The target was a ferroxidase from Alphaproteobacteria.

Target sequence: MSLDESQFHEIADTFLDELFDHLDEQIGDRADVDMEDGILNVELDAGGTYIINKHAPNKQIWLASPKSGASHYEYKDERWIGTRDGADLQNRLAEELNVTLS

Starting binder: MSEEEVLEEIIEIFDEIQDELALAFQELLKKSKSKEIRKRLIKAYIKIIKKLDKAEMEVMEQQ

Predicted complex (target, then binder):
Amino acid sequence: MSLDESQFHEIADTFLDELFDHLDEQIGDRADVDMEDGILNVELDAGGTYIINKHAPNKQIWLASPKSGASHYEYKDERWIGTRDGADLQNRLAEELNVTLS
Amino acid sequence: MSEEEVLEEIIEIFDEIQDELALAFQELLKKSKSKEIRKRLIKAYIKIIKKLDKAEMEVMEQQ
Repeated sequence: MSLDESQFHEIADTFLDELFDHLDEQIGDRADVDMEDGILNVELDAGGTYIINKHAPNKQIWLASPKSGASHYEYKDERWIGTRDGADLQNRLAEELNVTLS
Repeated sequence: MSEEEVLEEIIEIFDEIQDELALAFQELLKKSKSKEIRKRLIKAYIKIIKKLDKAEMEVMEQQ
């Protein structure tokens, strides 16, 4: 299904807002979880910074991970799925950050 | 090469540049020992991302 731009922003913003709340609640004592201009950054006390942002031109969410590098996710079947490897974004973040997200 | 194909290739170049920037930025953050400097770098990176997205959207609107 093709999303229009308005649908993309609504779905992606909701996802990022919820992700921010969950991460701040679960790892706020071991990371600096911040949202600025719709871009989520997570700086781990142990080292490493995650940056997660919308990429409107392709209607994707992009991840810059200190562990797994750069990856791109499209909205597919109510999930954010990696365009290059088919990985689920929430599952990747949950494993890398040791959290429960869904 | 059609105008549409040229624009698509430019958009792909923008995406490739952003991937390379993300990787380089992660290396820079890893080597930075000051939390204050890392916060400044993150703010600068956010500004760069937003400018690149705006430019890429403007290219797409030429189609």

All structures and binding effects described here were predicted by computation, and none was measured.

The first round gave the binder histidine in place of Gln18 and Lys39, asparagine in place of Asp19, and arginine in place of Ile46. On the target, Gln18 had touched Trp62, Lys39 Asp32 and Glu43, Asp19 His72 and Arg84, and Ile46 Glu36 and Ile39. With these mutations, the binder was predicted to hold the target far less firmly. Arg46 paired with the target's Asp34 and Glu36, but the salt bridges from positions 19 and 39 vanished, which probably outweighed that gain.

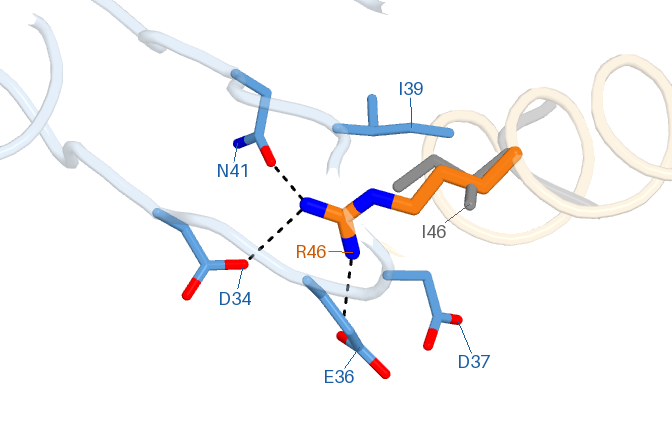
Arginine in place of Ile46 near target Asp34, Glu36 and Ile39, with the old side chain gray, the new one orange and target residues blue. Only one of the repeated predictions is pictured each time, with dashes for its possible hydrogen bonds; the text counts only contacts that most of the models share.

Round two, again from the starting design, put proline in place of Asp19, the partner of target His72 and Arg84, and serine in place of Lys35, which grazed target Asp32 and Glu43. The modelled interaction lost much of its strength. Pro19 met the target's Trp62 instead, and Ser35 made no lasting contact. Proline cannot form a salt bridge and may also have strained the binder's first helix.

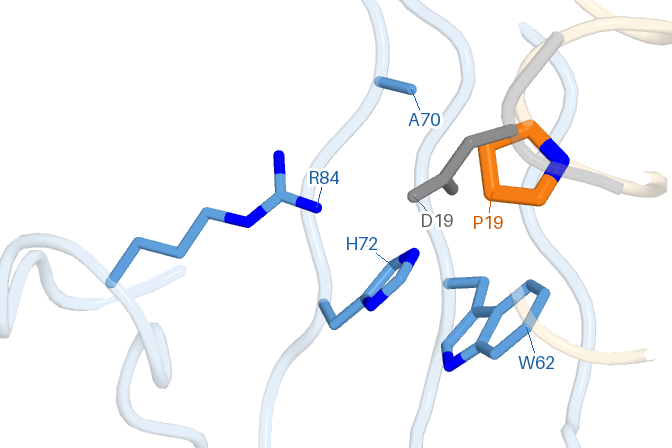
Proline in place of Asp19, with target Trp62, His72 and Arg84.

Round three tried isoleucine in place of Gln26, which hydrogen-bonded to the target backbone at Thr49 and Ala64, and aspartate in place of Lys30, which had no stable partner. This variant was predicted to bind better and became the current lead. Ile26 nestled among the target's Thr49, Ile51, Ala64, Ser65 and Pro66, while Asp30 hydrogen-bonded to the backbone of target Gly48. Both nonpolar burial and the new bond plausibly helped, though their shares could not be separated.

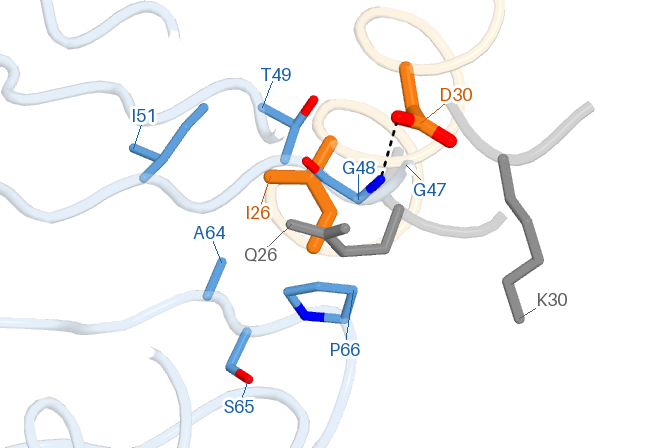
Isoleucine in place of Gln26 and aspartate in place of Lys30, with target Gly48, Thr49, Ile51 and Ala64.

Round four brought phenylalanine in place of Asp19, glycine in place of Ala22, methionine in place of Leu29 and arginine in place of Lys35. Their main target neighbors had been, respectively, His72 and Arg84, Ala64, Thr49 and Ile51, and Asp32. The binder's computed hold became far weaker. Met29 and Arg35 kept the old contacts, but Phe19 rested on target Ala70 and His72 without any polar bonds. That loss was a likely cause, and glycine may have loosened the helix.

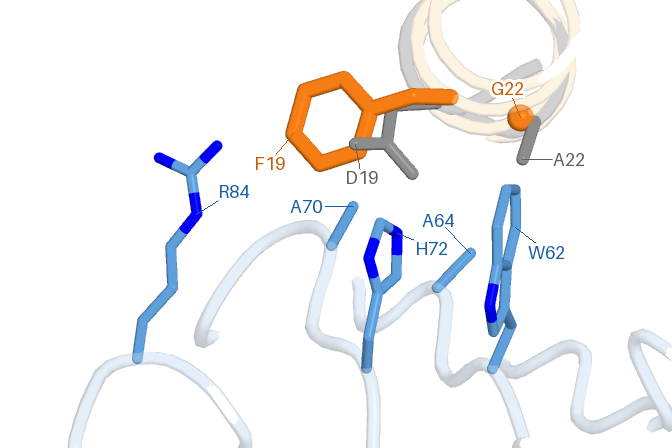
Phenylalanine in place of Asp19 and glycine in place of Ala22, with target Ala64, His72 and Arg84.

Round five put glycine in place of Gln18, which lay against target Trp62, and threonine in place of Ile46, which touched target Glu36, Asp37 and Ile39. The predicted interaction kept about the strength of the current lead, which stayed unchanged. Gly18 only brushed Trp62, and Thr46 retained just Asp37, suggesting that neither original side chain was essential.

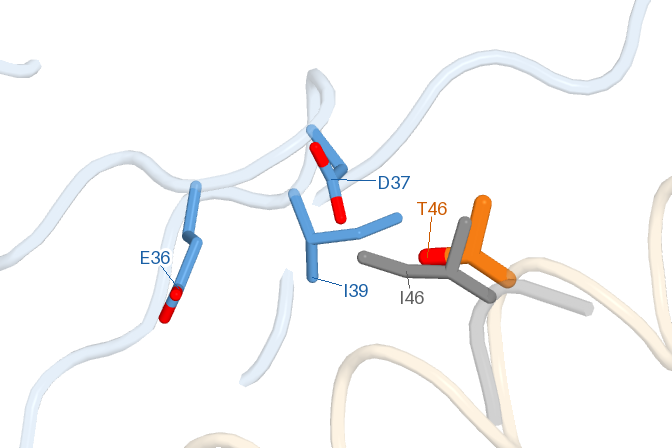
Threonine in place of Ile46, with target Glu36, Asp37 and Ile39.

Round six introduced serine in place of Ala22, phenylalanine in place of Leu23, asparagine in place of Asp30 and glycine in place of Lys43. The originals had lain, in order, by the target's Ala64, Gly69 and Ala70, Gly48, and Glu36. The variant was expected to bind far worse. Phe23 and Gly43 found no steady partners, and Asn30 lost the backbone hydrogen bond, so several losses probably added up.

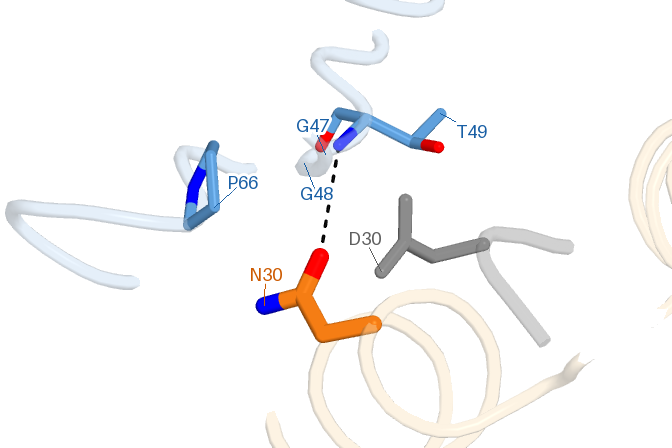
Asparagine in place of Asp30, with target Gly48, Thr49 and Pro66.

Round seven placed methionine at both Ala22, near target Ala64, and Ile46, beside target Glu36, Asp37 and Ile39. It also put phenylalanine in place of Ile26, in the patch around target Ile51, and glutamate in place of Asp53, against target Pro57. With these, the predicted grip was far looser. Met22 reached the target's Trp62 and Leu63, but Phe26 kept only Ile51 and Ala64, perhaps because its ring was too bulky for the patch.

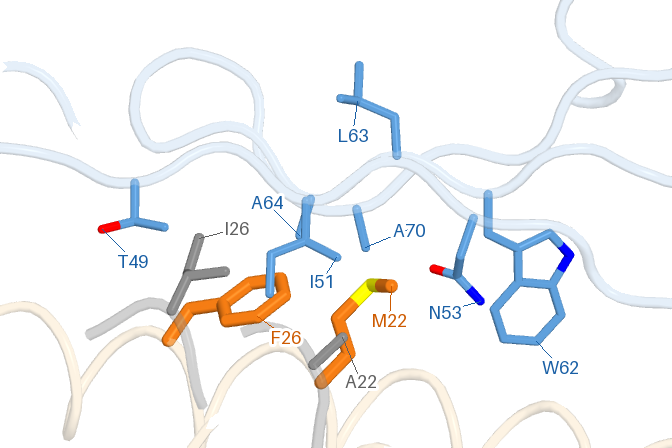
Phenylalanine in place of Ile26 and methionine in place of Ala22, with target Ile51, Trp62 and Ala64.

Round eight tested glutamate in place of Ile46, next to the target's Glu36, Asp37 and Ile39, and leucine in place of Met57, on target Pro57. The computed interaction roughly matched the current lead in strength and was not carried forward. Leu57 preserved the proline contact, while Glu46 brought a like charge close to Asp37. The absence of a net penalty suggested a fairly forgiving site.

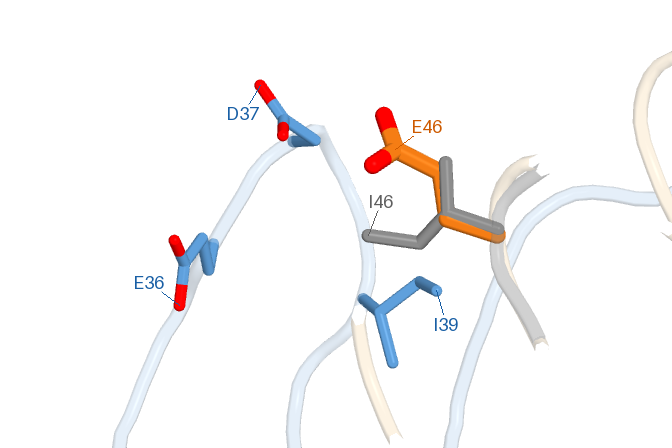
Glutamate in place of Ile46, with target Glu36, Asp37 and Ile39.

Round nine combined histidine in place of Gln18, tryptophan in place of Leu23, leucine in place of Ile26 and asparagine in place of Asp30. The old residues had met the target at Trp62, Gly69 and Ala70, the Ile51 patch, and Gly48, respectively. Predicted binding was far worse. His18 added a hydrogen bond to target His72 and Trp23 shifted toward target Ser68, but Asn30 lost its hold and Leu26 kept only target Ala64 and Ser65. Shape, beyond hydrophobicity alone, seemed to matter at position 26.

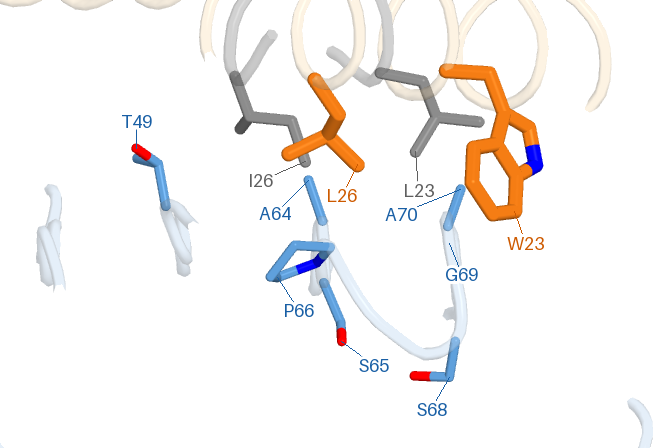
Leucine in place of Ile26 and tryptophan in place of Leu23, with target Ala64, Ser65, Ser68 and Gly69.

Round ten used serine in place of Asp15, isoleucine in place of Leu29, alanine in place of Ile46 and phenylalanine in place of Met57. On the target, Asp15 had hydrogen-bonded to His55 and Asn58, Leu29 had touched Thr49 and Ile51, Ile46 Glu36, Asp37 and Ile39, and Met57 Pro57. This binder was predicted to hold the target more firmly and became the current lead. Ser15 gave up the hydrogen bonds, Ile29 met target Glu43 and Thr49, Ala46 kept Ile39, and Phe57 covered target Ala56 and Pro57. The smaller alanine may have let the binder's Ile42 settle onto target Ile39 and Asn41, but no mutation could be credited alone.

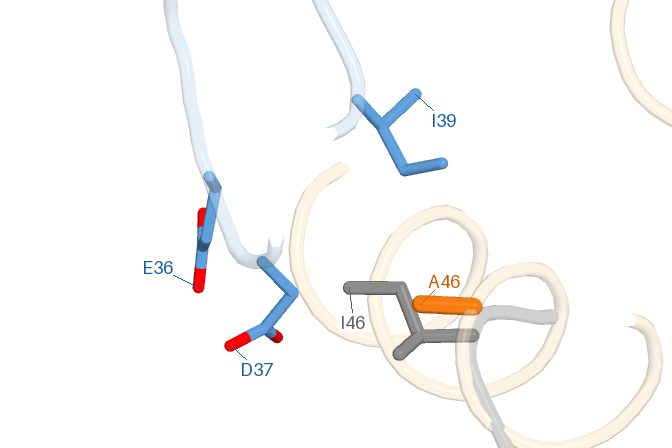
Alanine in place of Ile46, with target Glu36, Asp37 and Ile39.

Round eleven tried histidine in place of Asp30, bonded to target Gly48, and valine in place of Tyr45, which spanned target Ile39 and Ile51. The modelled interaction fell far short of the current lead. His30 merely skimmed target Gly47 and Gly48, and Val45 hardly reached Ile51. Losing both a hydrogen bond and nonpolar cover was the likely cost.

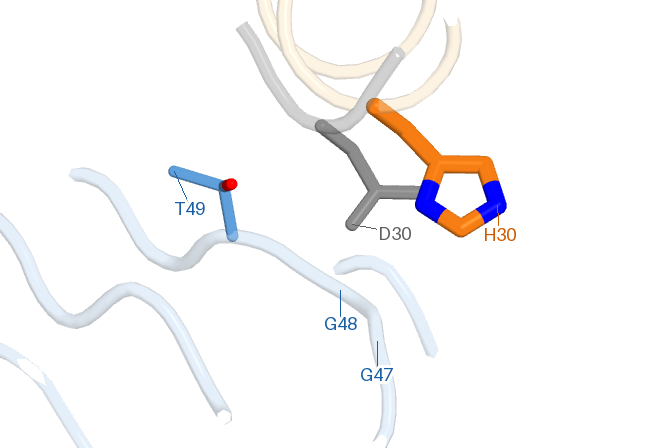
Histidine in place of Asp30, with target Gly47, Gly48 and Thr49.

Round twelve put glutamate in place of Asp19, bound to target His72 and Arg84, and valine in place of Ala46, on target Ile39. The variant was expected to bind worse. Glu19 kept the hydrogen bond and salt bridge, and Val46 added target Asp37, so their contacts did not explain the decline. The binder's Ile42 did leave Ile39, possibly crowded by the valine.

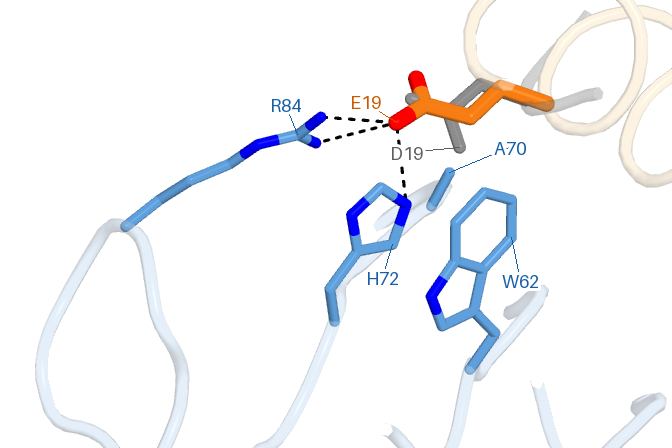
Glutamate in place of Asp19, with target Ala70, His72 and Arg84.

Round thirteen brought leucine in place of Ser15, which grazed target Trp62, His72 and Arg84, and valine in place of Glu56, which bonded to target His55 and touched target Pro57. With this pair, the predicted hold was about as firm, and the current lead was kept. Leu15 settled against Trp62, while Val56 retained only Pro57. Either both changes mattered little or they cancelled out.

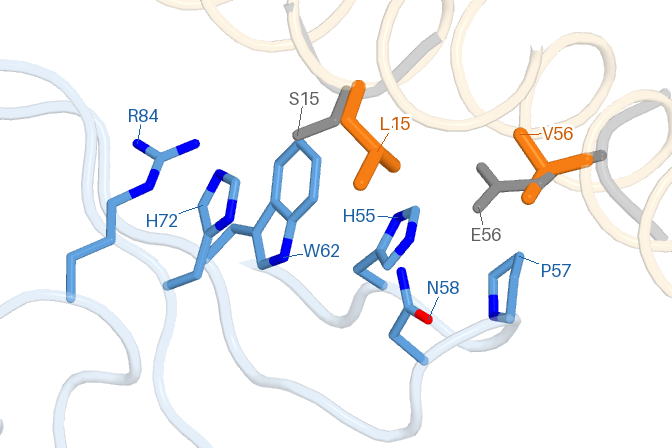
Valine in place of Glu56 and leucine in place of Ser15, with target His55, Pro57 and Trp62.

Round fourteen put asparagine in place of Gln18, beside target Trp62, and tryptophan in place of Ile26, in the target's Ile51 patch. The computed interaction lost a great deal of strength, and the binder could not be placed reliably. Since position 18 had tolerated glycine, the oversized tryptophan was the likelier cause.

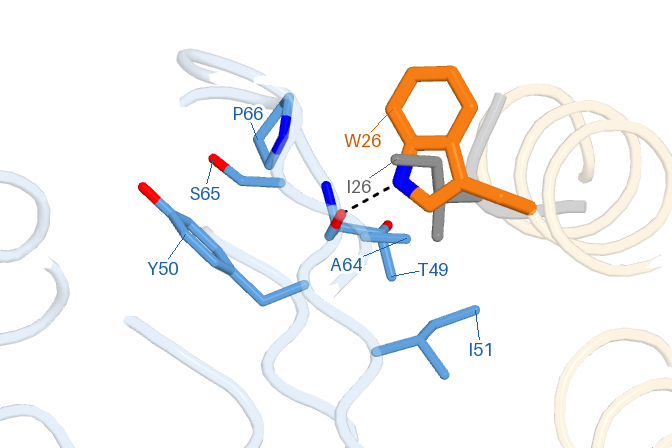
Tryptophan in place of Ile26, with target Thr49, Ile51, Ala64 and Pro66.

Round fifteen introduced glutamine in place of Asp19, threonine in place of Asp30 and Glu56, and leucine in place of Met60. Their main target partners had been His72 and Arg84, Gly48, His55, and Pro57, in that order. Binding was predicted to be far worse. The binder shifted on the target, Gln19 moved to target Trp62, and the other new residues made little or no contact. The lost polar bonds had probably kept the helices in register.

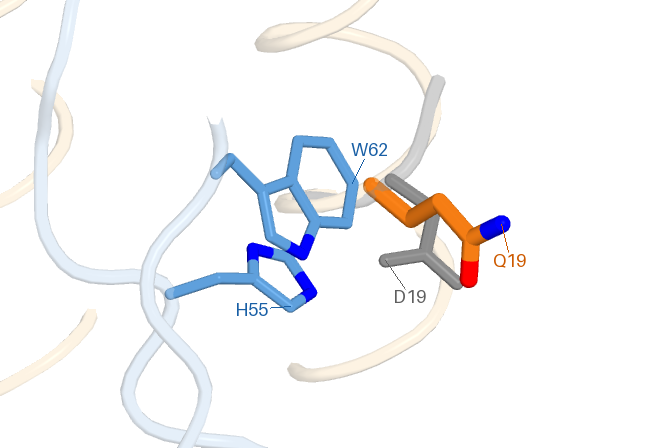
Glutamine in place of Asp19 near target His55 and Trp62, with the old binder laid onto the new pose.

Round sixteen paired phenylalanine in place of Ile26, in the patch around target Ile51, with aspartate in place of Ile42, which touched target Ile39, Asn41 and Ile51. The modelled grip was far weaker, and no trustworthy binding arrangement emerged. The ring probably fitted poorly, and burying a charge against isoleucines would also be costly.

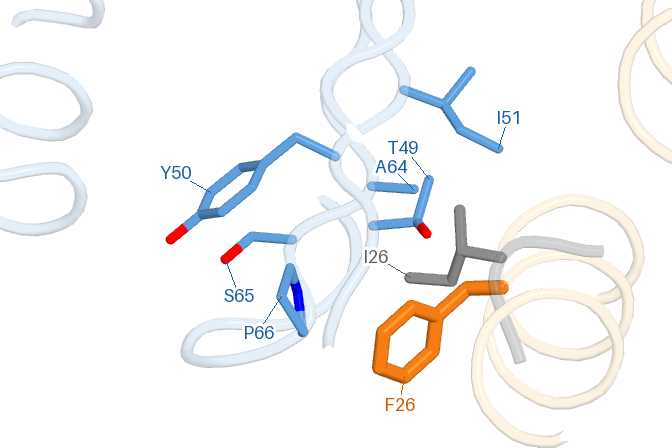
Phenylalanine in place of Ile26, with target Thr49, Ile51, Ala64 and Pro66.

Round seventeen tried leucine in place of Gln18, methionine in place of Leu23, arginine in place of Lys35 and aspartate in place of Tyr45. These had contacted the target's Trp62, Gly69 and Ala70, Asp32, and Ile39 and Ile51, respectively. The predicted interaction was far weaker than the current lead's. The first three mutations preserved their contacts, but Asp45 scarcely reached Ile51, pointing to the missing tyrosine ring as a likely reason.

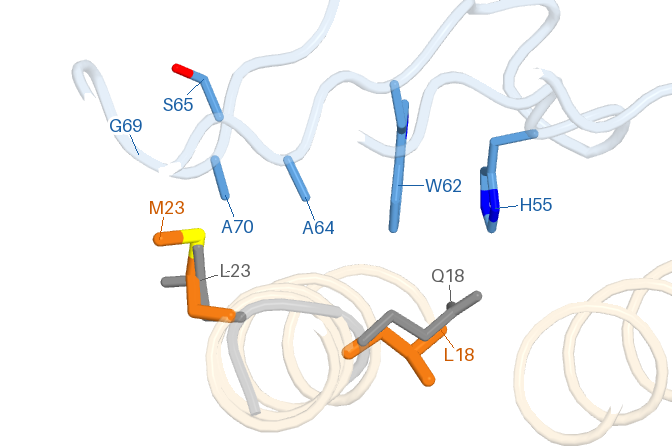
Methionine in place of Leu23 and leucine in place of Gln18, with target Trp62, Gly69 and Ala70.

Round eighteen put aspartate in place of Gln18, phenylalanine in place of Leu23, arginine in place of Lys43 and methionine in place of Phe57. Their target partners had been, in turn, Trp62, Gly69 and Ala70, Glu36, and Ala56 and Pro57. The variant was expected to bind far worse. Asp18 and Arg43 kept their partners, while Met57 lost Ala56. Phe23 spread onto target Ala64 and Ser65 as the binder's Ile26 lost target Ser65 and Pro66, so the ring may have displaced its neighbor.

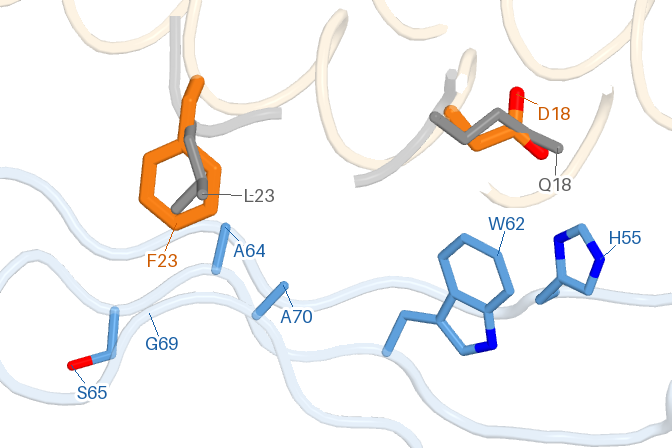
Phenylalanine in place of Leu23 and aspartate in place of Gln18, with target Trp62, Ser65 and Gly69.

The best design overall came from round ten, carrying Ser15, Ile26, Ile29, Asp30, Ala46 and Phe57. It was predicted to bind far better than the starting design, with a confidently modelled interface.

Final binder: MSEEEVLEEIIEIFSEIQDELALAFIELIDKSKSKEIRKRLIKAYAKIIKKLDKAEFEVMEQQ

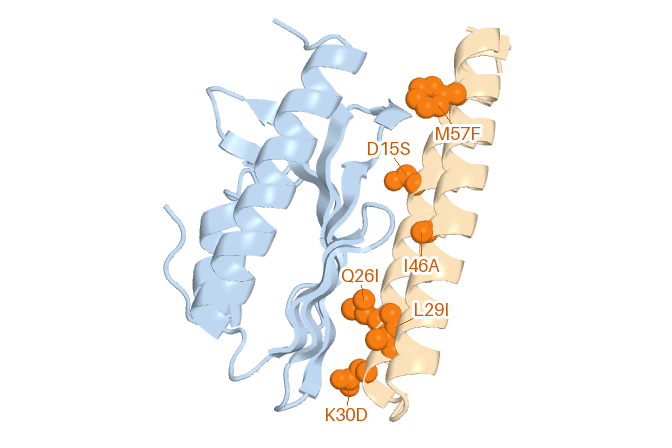
The final complex, with the target pale blue, the binder pale orange and side chains that differ from the start as orange spheres.

Although mutations always came in groups, the predictions favored a consistent pattern. On the binder's first helix, they favored isoleucine at 26 for the patch formed by target Thr49, Ile51 and Ala64 to Pro66, and leucine at 23 against target Gly69 and Ala70. Aspartates flanked these, with position 19 engaging target His72 and Arg84 and position 30 the backbone of target Gly48. On the second helix, they favored Ile42 and Tyr45 over target Ile39 and Ile51, a small residue at 46, and phenylalanine at 57 on target Ala56 and Pro57, with lysines and arginine facing the target's acidic Asp32, Asp34, Glu36 and Glu43. Binder positions 15 and 18 appeared more tolerant. The predictions argued against aromatic rings at 23 or 26, replacing either flanking aspartate, shrinking Tyr45, and putting negative charge at 42 or 45.